Interviewer: The target is a thioesterase from a Deltaproteobacteria bacterium: MGIVHHANYLRFCENARIVWLETHDKSYPEWLAMGLHFAVTHAELDFRLPARFDDDLEITTWLEWVRGASLAMAYRIECQGVLLLTGRTEHASINGEGRVRRLPKEDRVRLRKLARPDSGRSLPDGR

The starting design is a 63-residue minibinder: DDVFYKILKELAKEFPIKKSEKDGSVTINLNVAGYPKKLIEMYENSKDPEEREVLKEEILMFQ

Structure prediction before any mutation:
Amino acid sequence: MGIVHHANYLRFCENARIVWLETHDKSYPEWLAMGLHFAVTHAELDFRLPARFDDDLEITTWLEWVRGASLAMAYRIECQGVLLLTGRTEHASINGEGRVRRLPKEDRVRLRKLARPDSGRSLPDGR
Amino acid sequence: DDVFYKILKELAKEFPIKKSEKDGSVTINLNVAGYPKKLIEMYENSKDPEEREVLKEEILMFQ
Repeated sequence: MGIVHHANYLRFCENARIVWLETHDKSYPEWLAMGLHFAVTHAELDFRLPARFDDDLEITTWLEWVRGASLAMAYRIECQGVLLLTGRTEHASINGEGRVRRLPKEDRVRLRKLARPDSGRSLPDGR
Repeated sequence: DDVFYKILKELAKEFPIKKSEKDGSVTINLNVAGYPKKLIEMYENSKDPEEREVLKEEILMFQ
């Protein structure tokens, strides 16, 4: 089949999110070592055009907002400059028992400086 | 959990990455067909039974 299944897009977005976290000083394993991980509580995908199995995708992700115990990530997927998909996910910070826990204050301050609150409708470029 | 994220971290080494210095966004480049091919390579080279089981489940997701 030449068309990418919708669940595969979520996995691609997850890959980009993991790289985003690692890029900003605290990787997902470092969060886990603090007893926290991010559980998806909401996901939205807007499919504009299908990707094909031989496509080279550009997947761009950024932090949309952060709150005391939650954050939102946004995504754009393009192929050769053509927009295929936009998306966003919301996450709660939880411990190993599934209980919501606040993000440490220093991490919230740092993440808030990185957040792009324009809800992902435009690319976060040098505009 | 740790095994799954280790696998994703290894996959990320195969993706060209662009980081924006201005706004902190991250772009990765990923070939759709290449993704499951890399998972299969990792499976064939892995000797950790837990890692192999997670990789097998991920590969089937792209079948």

How does it sit?

Designer: Its second strand pairs with the target's strand through L57, I59 and T61. Its first helix lies against the target helix carrying E14, I18 and E22, while its other helices cover target F12, F53 and R11. These structures, and every effect on binding, are computed rather than measured. Each step alters the parent, the best design so far, and only an improvement is carried forward.

Interviewer: What does I28V do in the second strand?

Designer: It is predicted to be harmless, with no gain. The shorter valine keeps the backbone bond to target I59 and still touches A16 and V19, but loses side-chain contact with N15 and I59. That trimming seems tolerable.

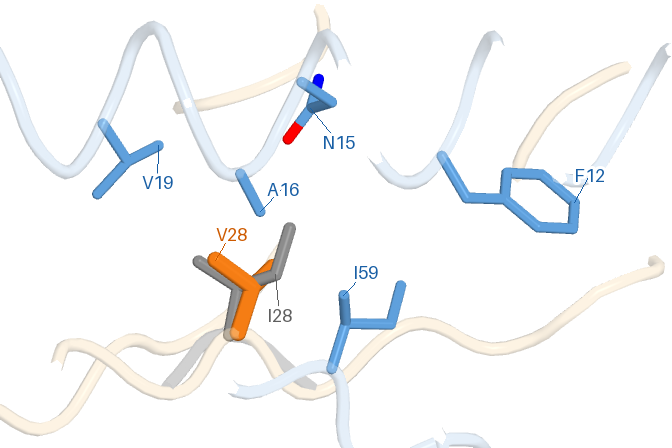
I28V near target N15, A16, V19 and I59, with the old side chain gray, the new one orange and target residues blue. Throughout, dashed lines are the polar contacts of just the one model drawn; the description keeps to bonds found in a majority of the models.

Interviewer: And K9Y, in the first helix?

Designer: The modelled interface improves. Lysine forms a salt bridge with target E22. Tyrosine hydrogen-bonds to that glutamate and also rests against I18 and P29, so it probably wins by covering nonpolar surface while keeping a polar partner. This becomes the parent.

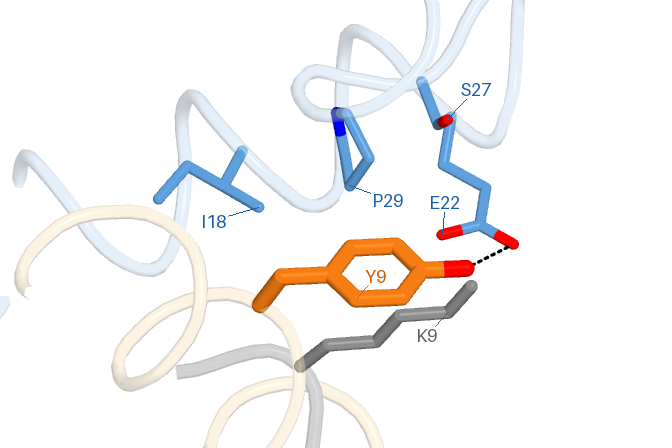
K9Y with target I18, E22 and P29.

Interviewer: What about N31G in the second strand, with F62L in the last helix?

Designer: The pair is predicted to impair binding. Glycine gives up asparagine's hydrogen bonds to target D56 and the backbone of D54 and D55. Leucine retains the ring's contact with target N8 but loses R11 and F12. Either loss could be responsible.

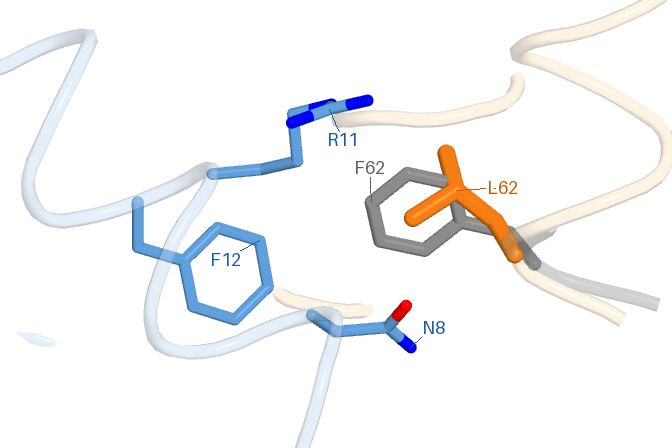
F62L with target N8, R11 and F12.

Interviewer: How does D23N fare, in the loop before the second strand?

Designer: The predicted effect is negative. Aspartate touches target P124 and lies near the like-charged D125, so removing its charge might look attractive. But asparagine only grazes target L114, binder K19 loses target T23 and H24, and binder G24 loses its backbone bond to H24. Perhaps the aspartate helps position the loop.

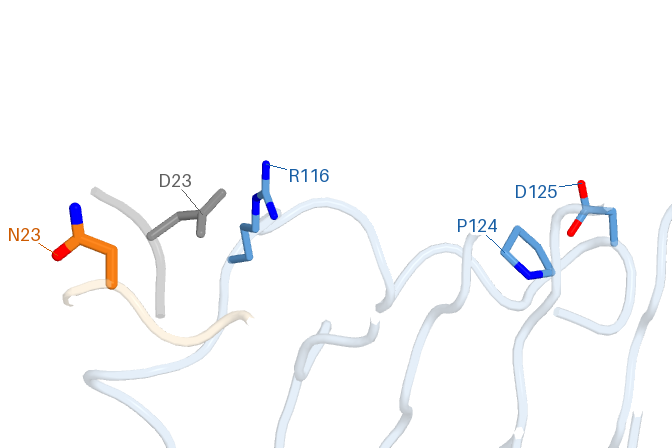
D23N with target R116, P124 and D125.

Interviewer: And D2F, at the start of the first helix?

Designer: The modelled interface holds level. Phenylalanine settles against target L32, which aspartate only brushes, but this peripheral contact seems to add little.

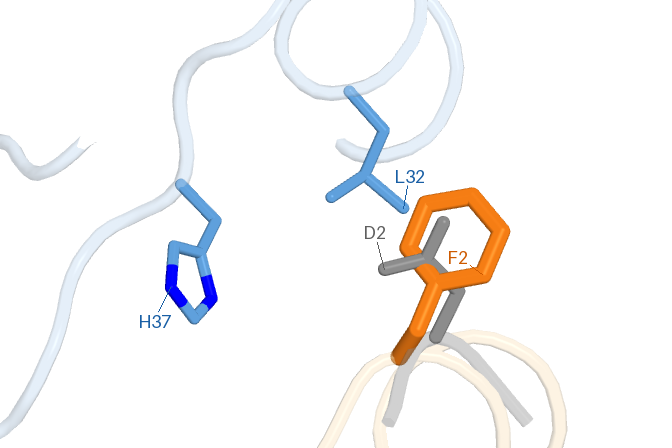
D2F with target L32 and H37.

Interviewer: What happens with V32Y in the second helix and E58K in the third?

Designer: That design is predicted to bind much more weakly. Valine fits among target V4, F53, D55 and L57, with a backbone bond to D55. Tyrosine reaches target N8 and F12 but abandons D55 and L57. Meanwhile, lysine removes the binder's salt bridge to target R11. Excess bulk and charge reversal are both plausible causes.

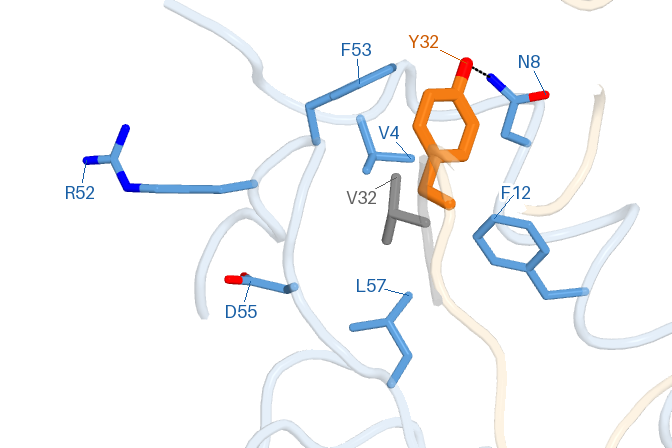
V32Y with target V4, N8, F12, F53, D55 and L57.

Interviewer: What of F4Y and L8V, both in the first helix?

Designer: Together they are predicted to be neutral. Tyrosine keeps the ring's contact with target R11 and adds hydrogen bonds to R11 and E14. Valine stays on target I18 and picks up E14, while binder M61 loses target R11. The added bonds bring no net benefit.

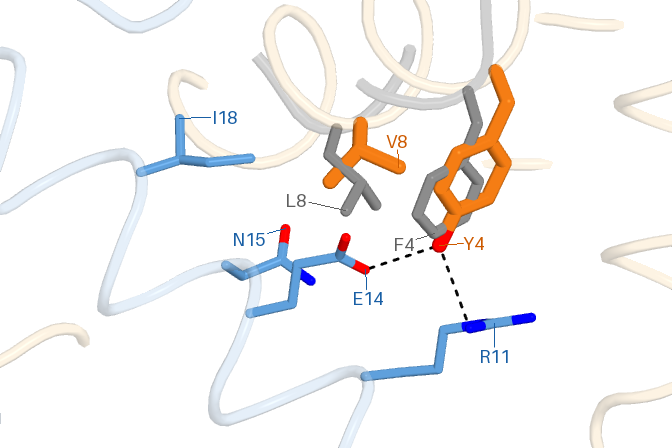
F4Y and L8V with target R11, E14, N15 and I18.

Interviewer: And V26K with L30F, along the second strand?

Designer: The modelled interface deteriorates sharply, though both keep their backbone bonds. Lysine trades valine's contacts with target V19 and T23 for H24, putting a charge on a largely nonpolar patch. Phenylalanine adds target N15 and L57 to leucine's F12 and I59, but may crowd the site. Binder Y9 also loses target I18. Neither change can be singled out.

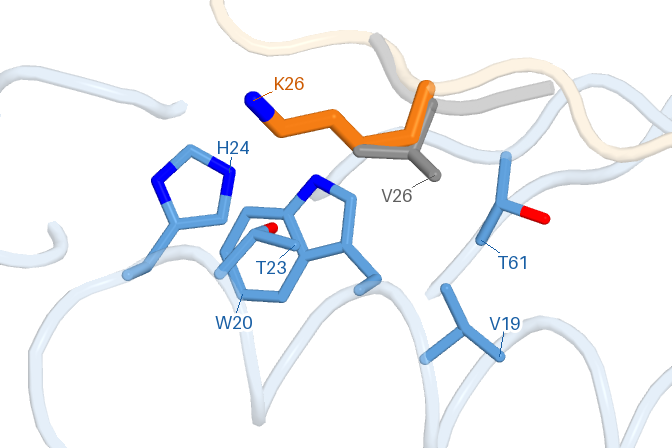
V26K with target V19, W20, T23, H24 and T61.

Interviewer: What does K19I do in the first strand?

Designer: Predicted binding is about the same. Isoleucine keeps lysine's contact with target T23 and drops H24, suggesting that the charge is dispensable.

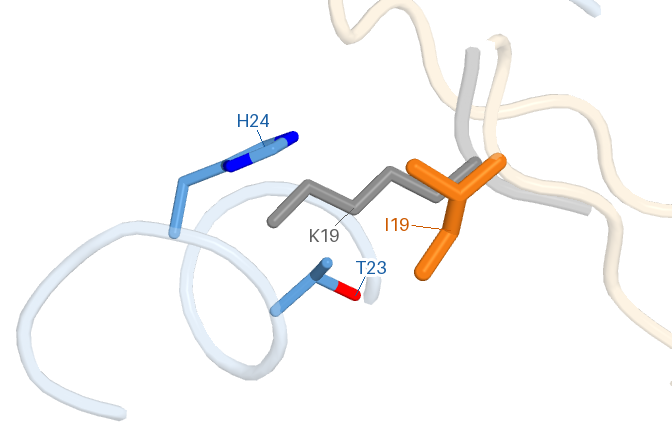
K19I with target T23 and H24.

Interviewer: And L8I, in the first helix?

Designer: It is predicted to be harmless. Isoleucine, similarly nonpolar, stays against target I18 and adds N15, without any advantage.

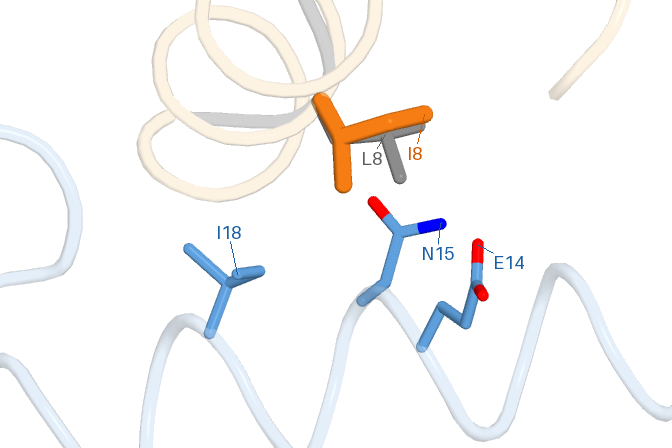
L8I with target E14, N15 and I18.

Interviewer: What about L8Q at the same position?

Designer: The predicted effect is again neutral. Glutamine exchanges the contact with target I18 for a hydrogen bond to N15. Binder A12 now touches I18, which may compensate.

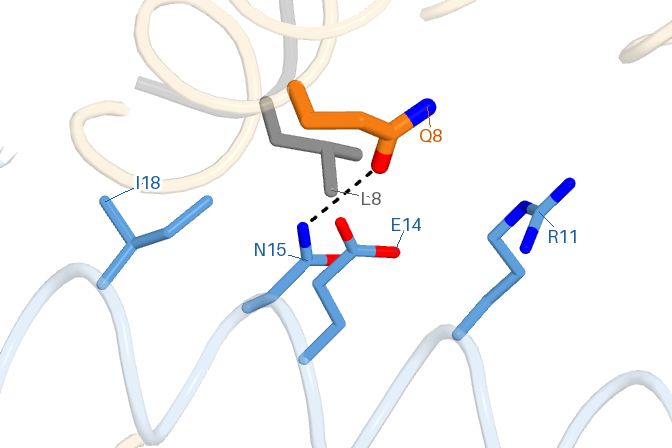
L8Q with target E14, N15 and I18.

Interviewer: How about D2K in the first helix, with A33K in the second?

Designer: The modelled interface neither improves nor deteriorates. Binder K2 finds no lasting partner. Binder K33 preserves alanine's contact and backbone bond with target F53 and adds a salt bridge to D54, which may be too exposed to water to count for much.

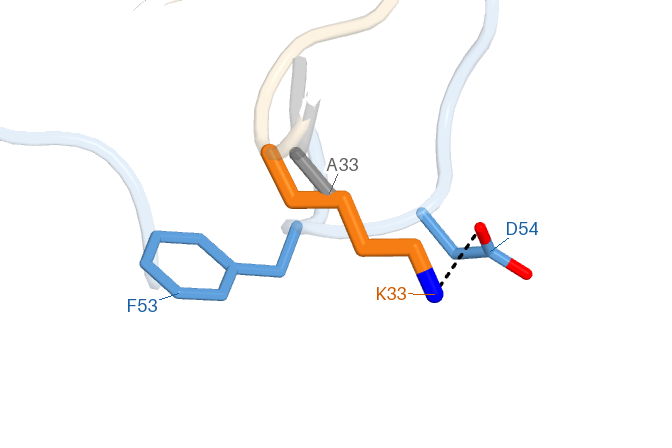
A33K with target F53 and D54.

Interviewer: And I17V, in the first strand?

Designer: It is predicted to leave binding much as it is. Both side chains touch target V19, so the extra methyl group appears unnecessary.

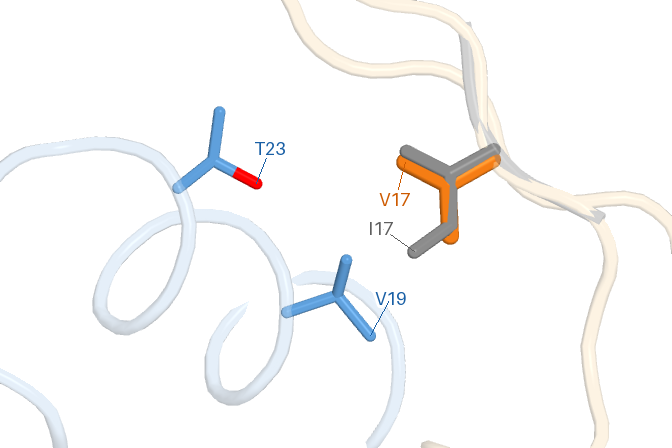
I17V with target V19 and T23.

Interviewer: What does D23G do in the loop?

Designer: It is predicted to be harmful. Glycine loses target P124 and only skims R116. As with asparagine, binder K19 and G24 lose their hold around target H24, and a new salt bridge from binder K18 to target E58 does not make up for it. The shared pattern suggests that aspartate supports this loop's placement.

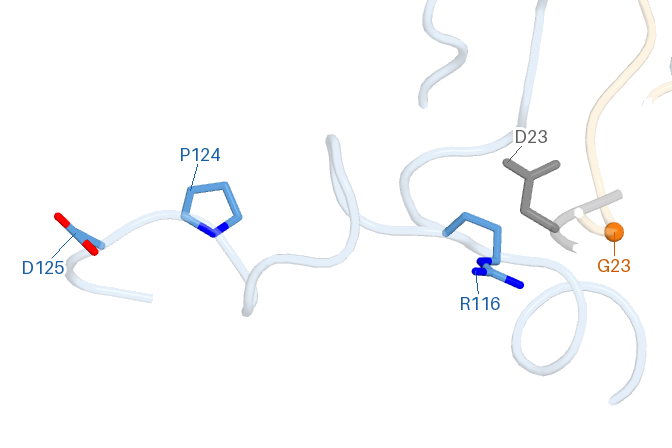
D23G with target R116, P124 and D125.

Interviewer: And L8M, back in the first helix?

Designer: The predicted effect is negligible. Methionine only brushes target R11, N15 and I18, so leucine's firmer contact with I18 seems nonessential.

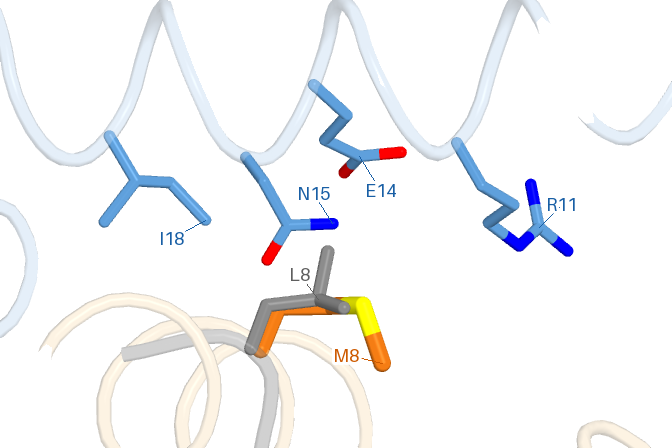
L8M with target R11, N15 and I18.

Interviewer: What about A12S in the first helix, with N29T in the second strand?

Designer: This design is predicted to bind more tightly. Serine, like alanine, has only glancing contact with target N15, I18 and V19. Threonine grazes target L57 and E58 as asparagine does, plus D56. The contacts do not explain the gain. Threonine generally suits strands, but neither change is tested alone. Both pass into the new parent.

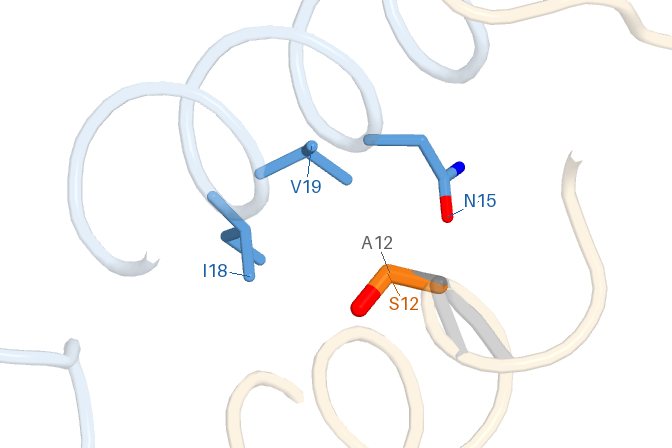
A12S with target N15, I18 and V19.

Interviewer: And K19V with S25T, in the first and second strands?

Designer: The modelled interface deteriorates. Binder residue 19 shifts from target T23 to V19, and threonine makes a firmer contact with target W62 than serine does. However, binder F15 and I17 lose target N15 and V19, and binder G24 loses its bond to H24. Those losses may outweigh the gains, though the changes cannot be separated.

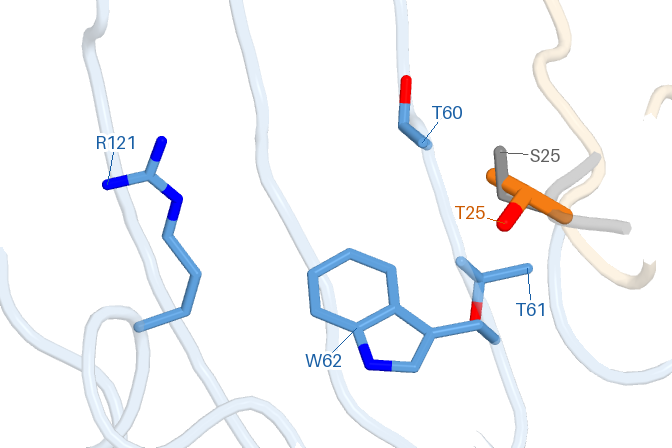
S25T with target T60, T61, W62 and R121.

Interviewer: How do Y5W and L11I fare in the first helix?

Designer: They are predicted to be harmless, but no better. Tryptophan keeps tyrosine's contact with target Y28 and extends to I18, while binder V26 loses target V19, possibly offsetting that. Isoleucine, like leucine, hardly reaches target N15.

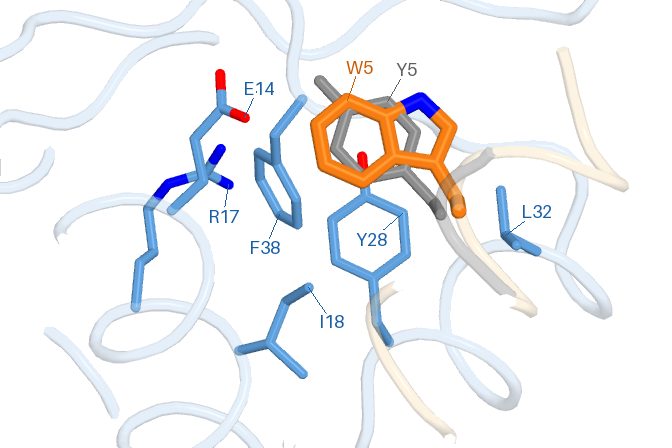
Y5W with target I18, Y28 and L32.

Interviewer: And K13Q, further along that helix?

Designer: Predicted binding hardly moves. Lysine has no consistent partner, whereas glutamine hydrogen-bonds to target E22. Binder Y9 already engages that glutamate, so another bond may add little.

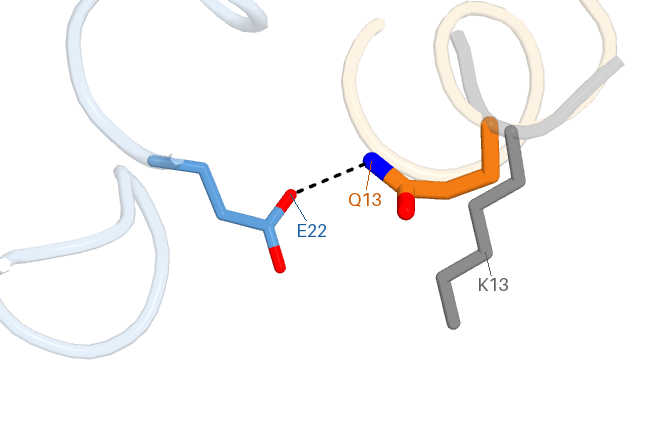
K13Q with target E22.

Interviewer: Which design comes out best overall?

Designer: The one carrying K9Y, A12S and N29T: DDVFYKILYELSKEFPIKKSEKDGSVTITLNVAGYPKKLIEMYENSKDPEEREVLKEEILMFQ

Its modelled interface is confident, and it is predicted to bind far more tightly than the starting design. In this model, binder D23 forms a salt bridge with target R121.

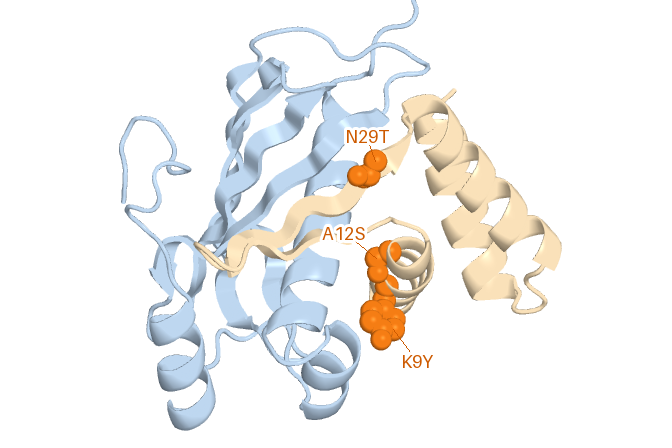
The final complex, with the target pale blue, the binder pale orange and side chains that differ from the start as orange spheres.

Interviewer: So what does this target want from a binder?

Designer: The predictions favor a strand paired with target L57 to T61, with moderately sized nonpolar side chains at binder positions 26, 28, 30 and 32 covering target V19, I59, F12 and F53. They favor tyrosine at binder position 9, spanning target I18, E22 and P29, and aspartate at 23. Serine at 12 and threonine at 29 are favored as a pair.

On evidence from paired changes only, they also favor keeping binder N31 against the target's aspartate-rich turn, binder E58 opposite target R11, and binder F62 over target F12. They disfavor shortening binder K19 to valine alongside S25T, and the combinations that put charge at binder 26, aromatic bulk at 30 or 32, or lysine at 58. Binder positions 2 and 8 tolerate varied chemistry, and extra polar bonds at the rim bring no predicted gain.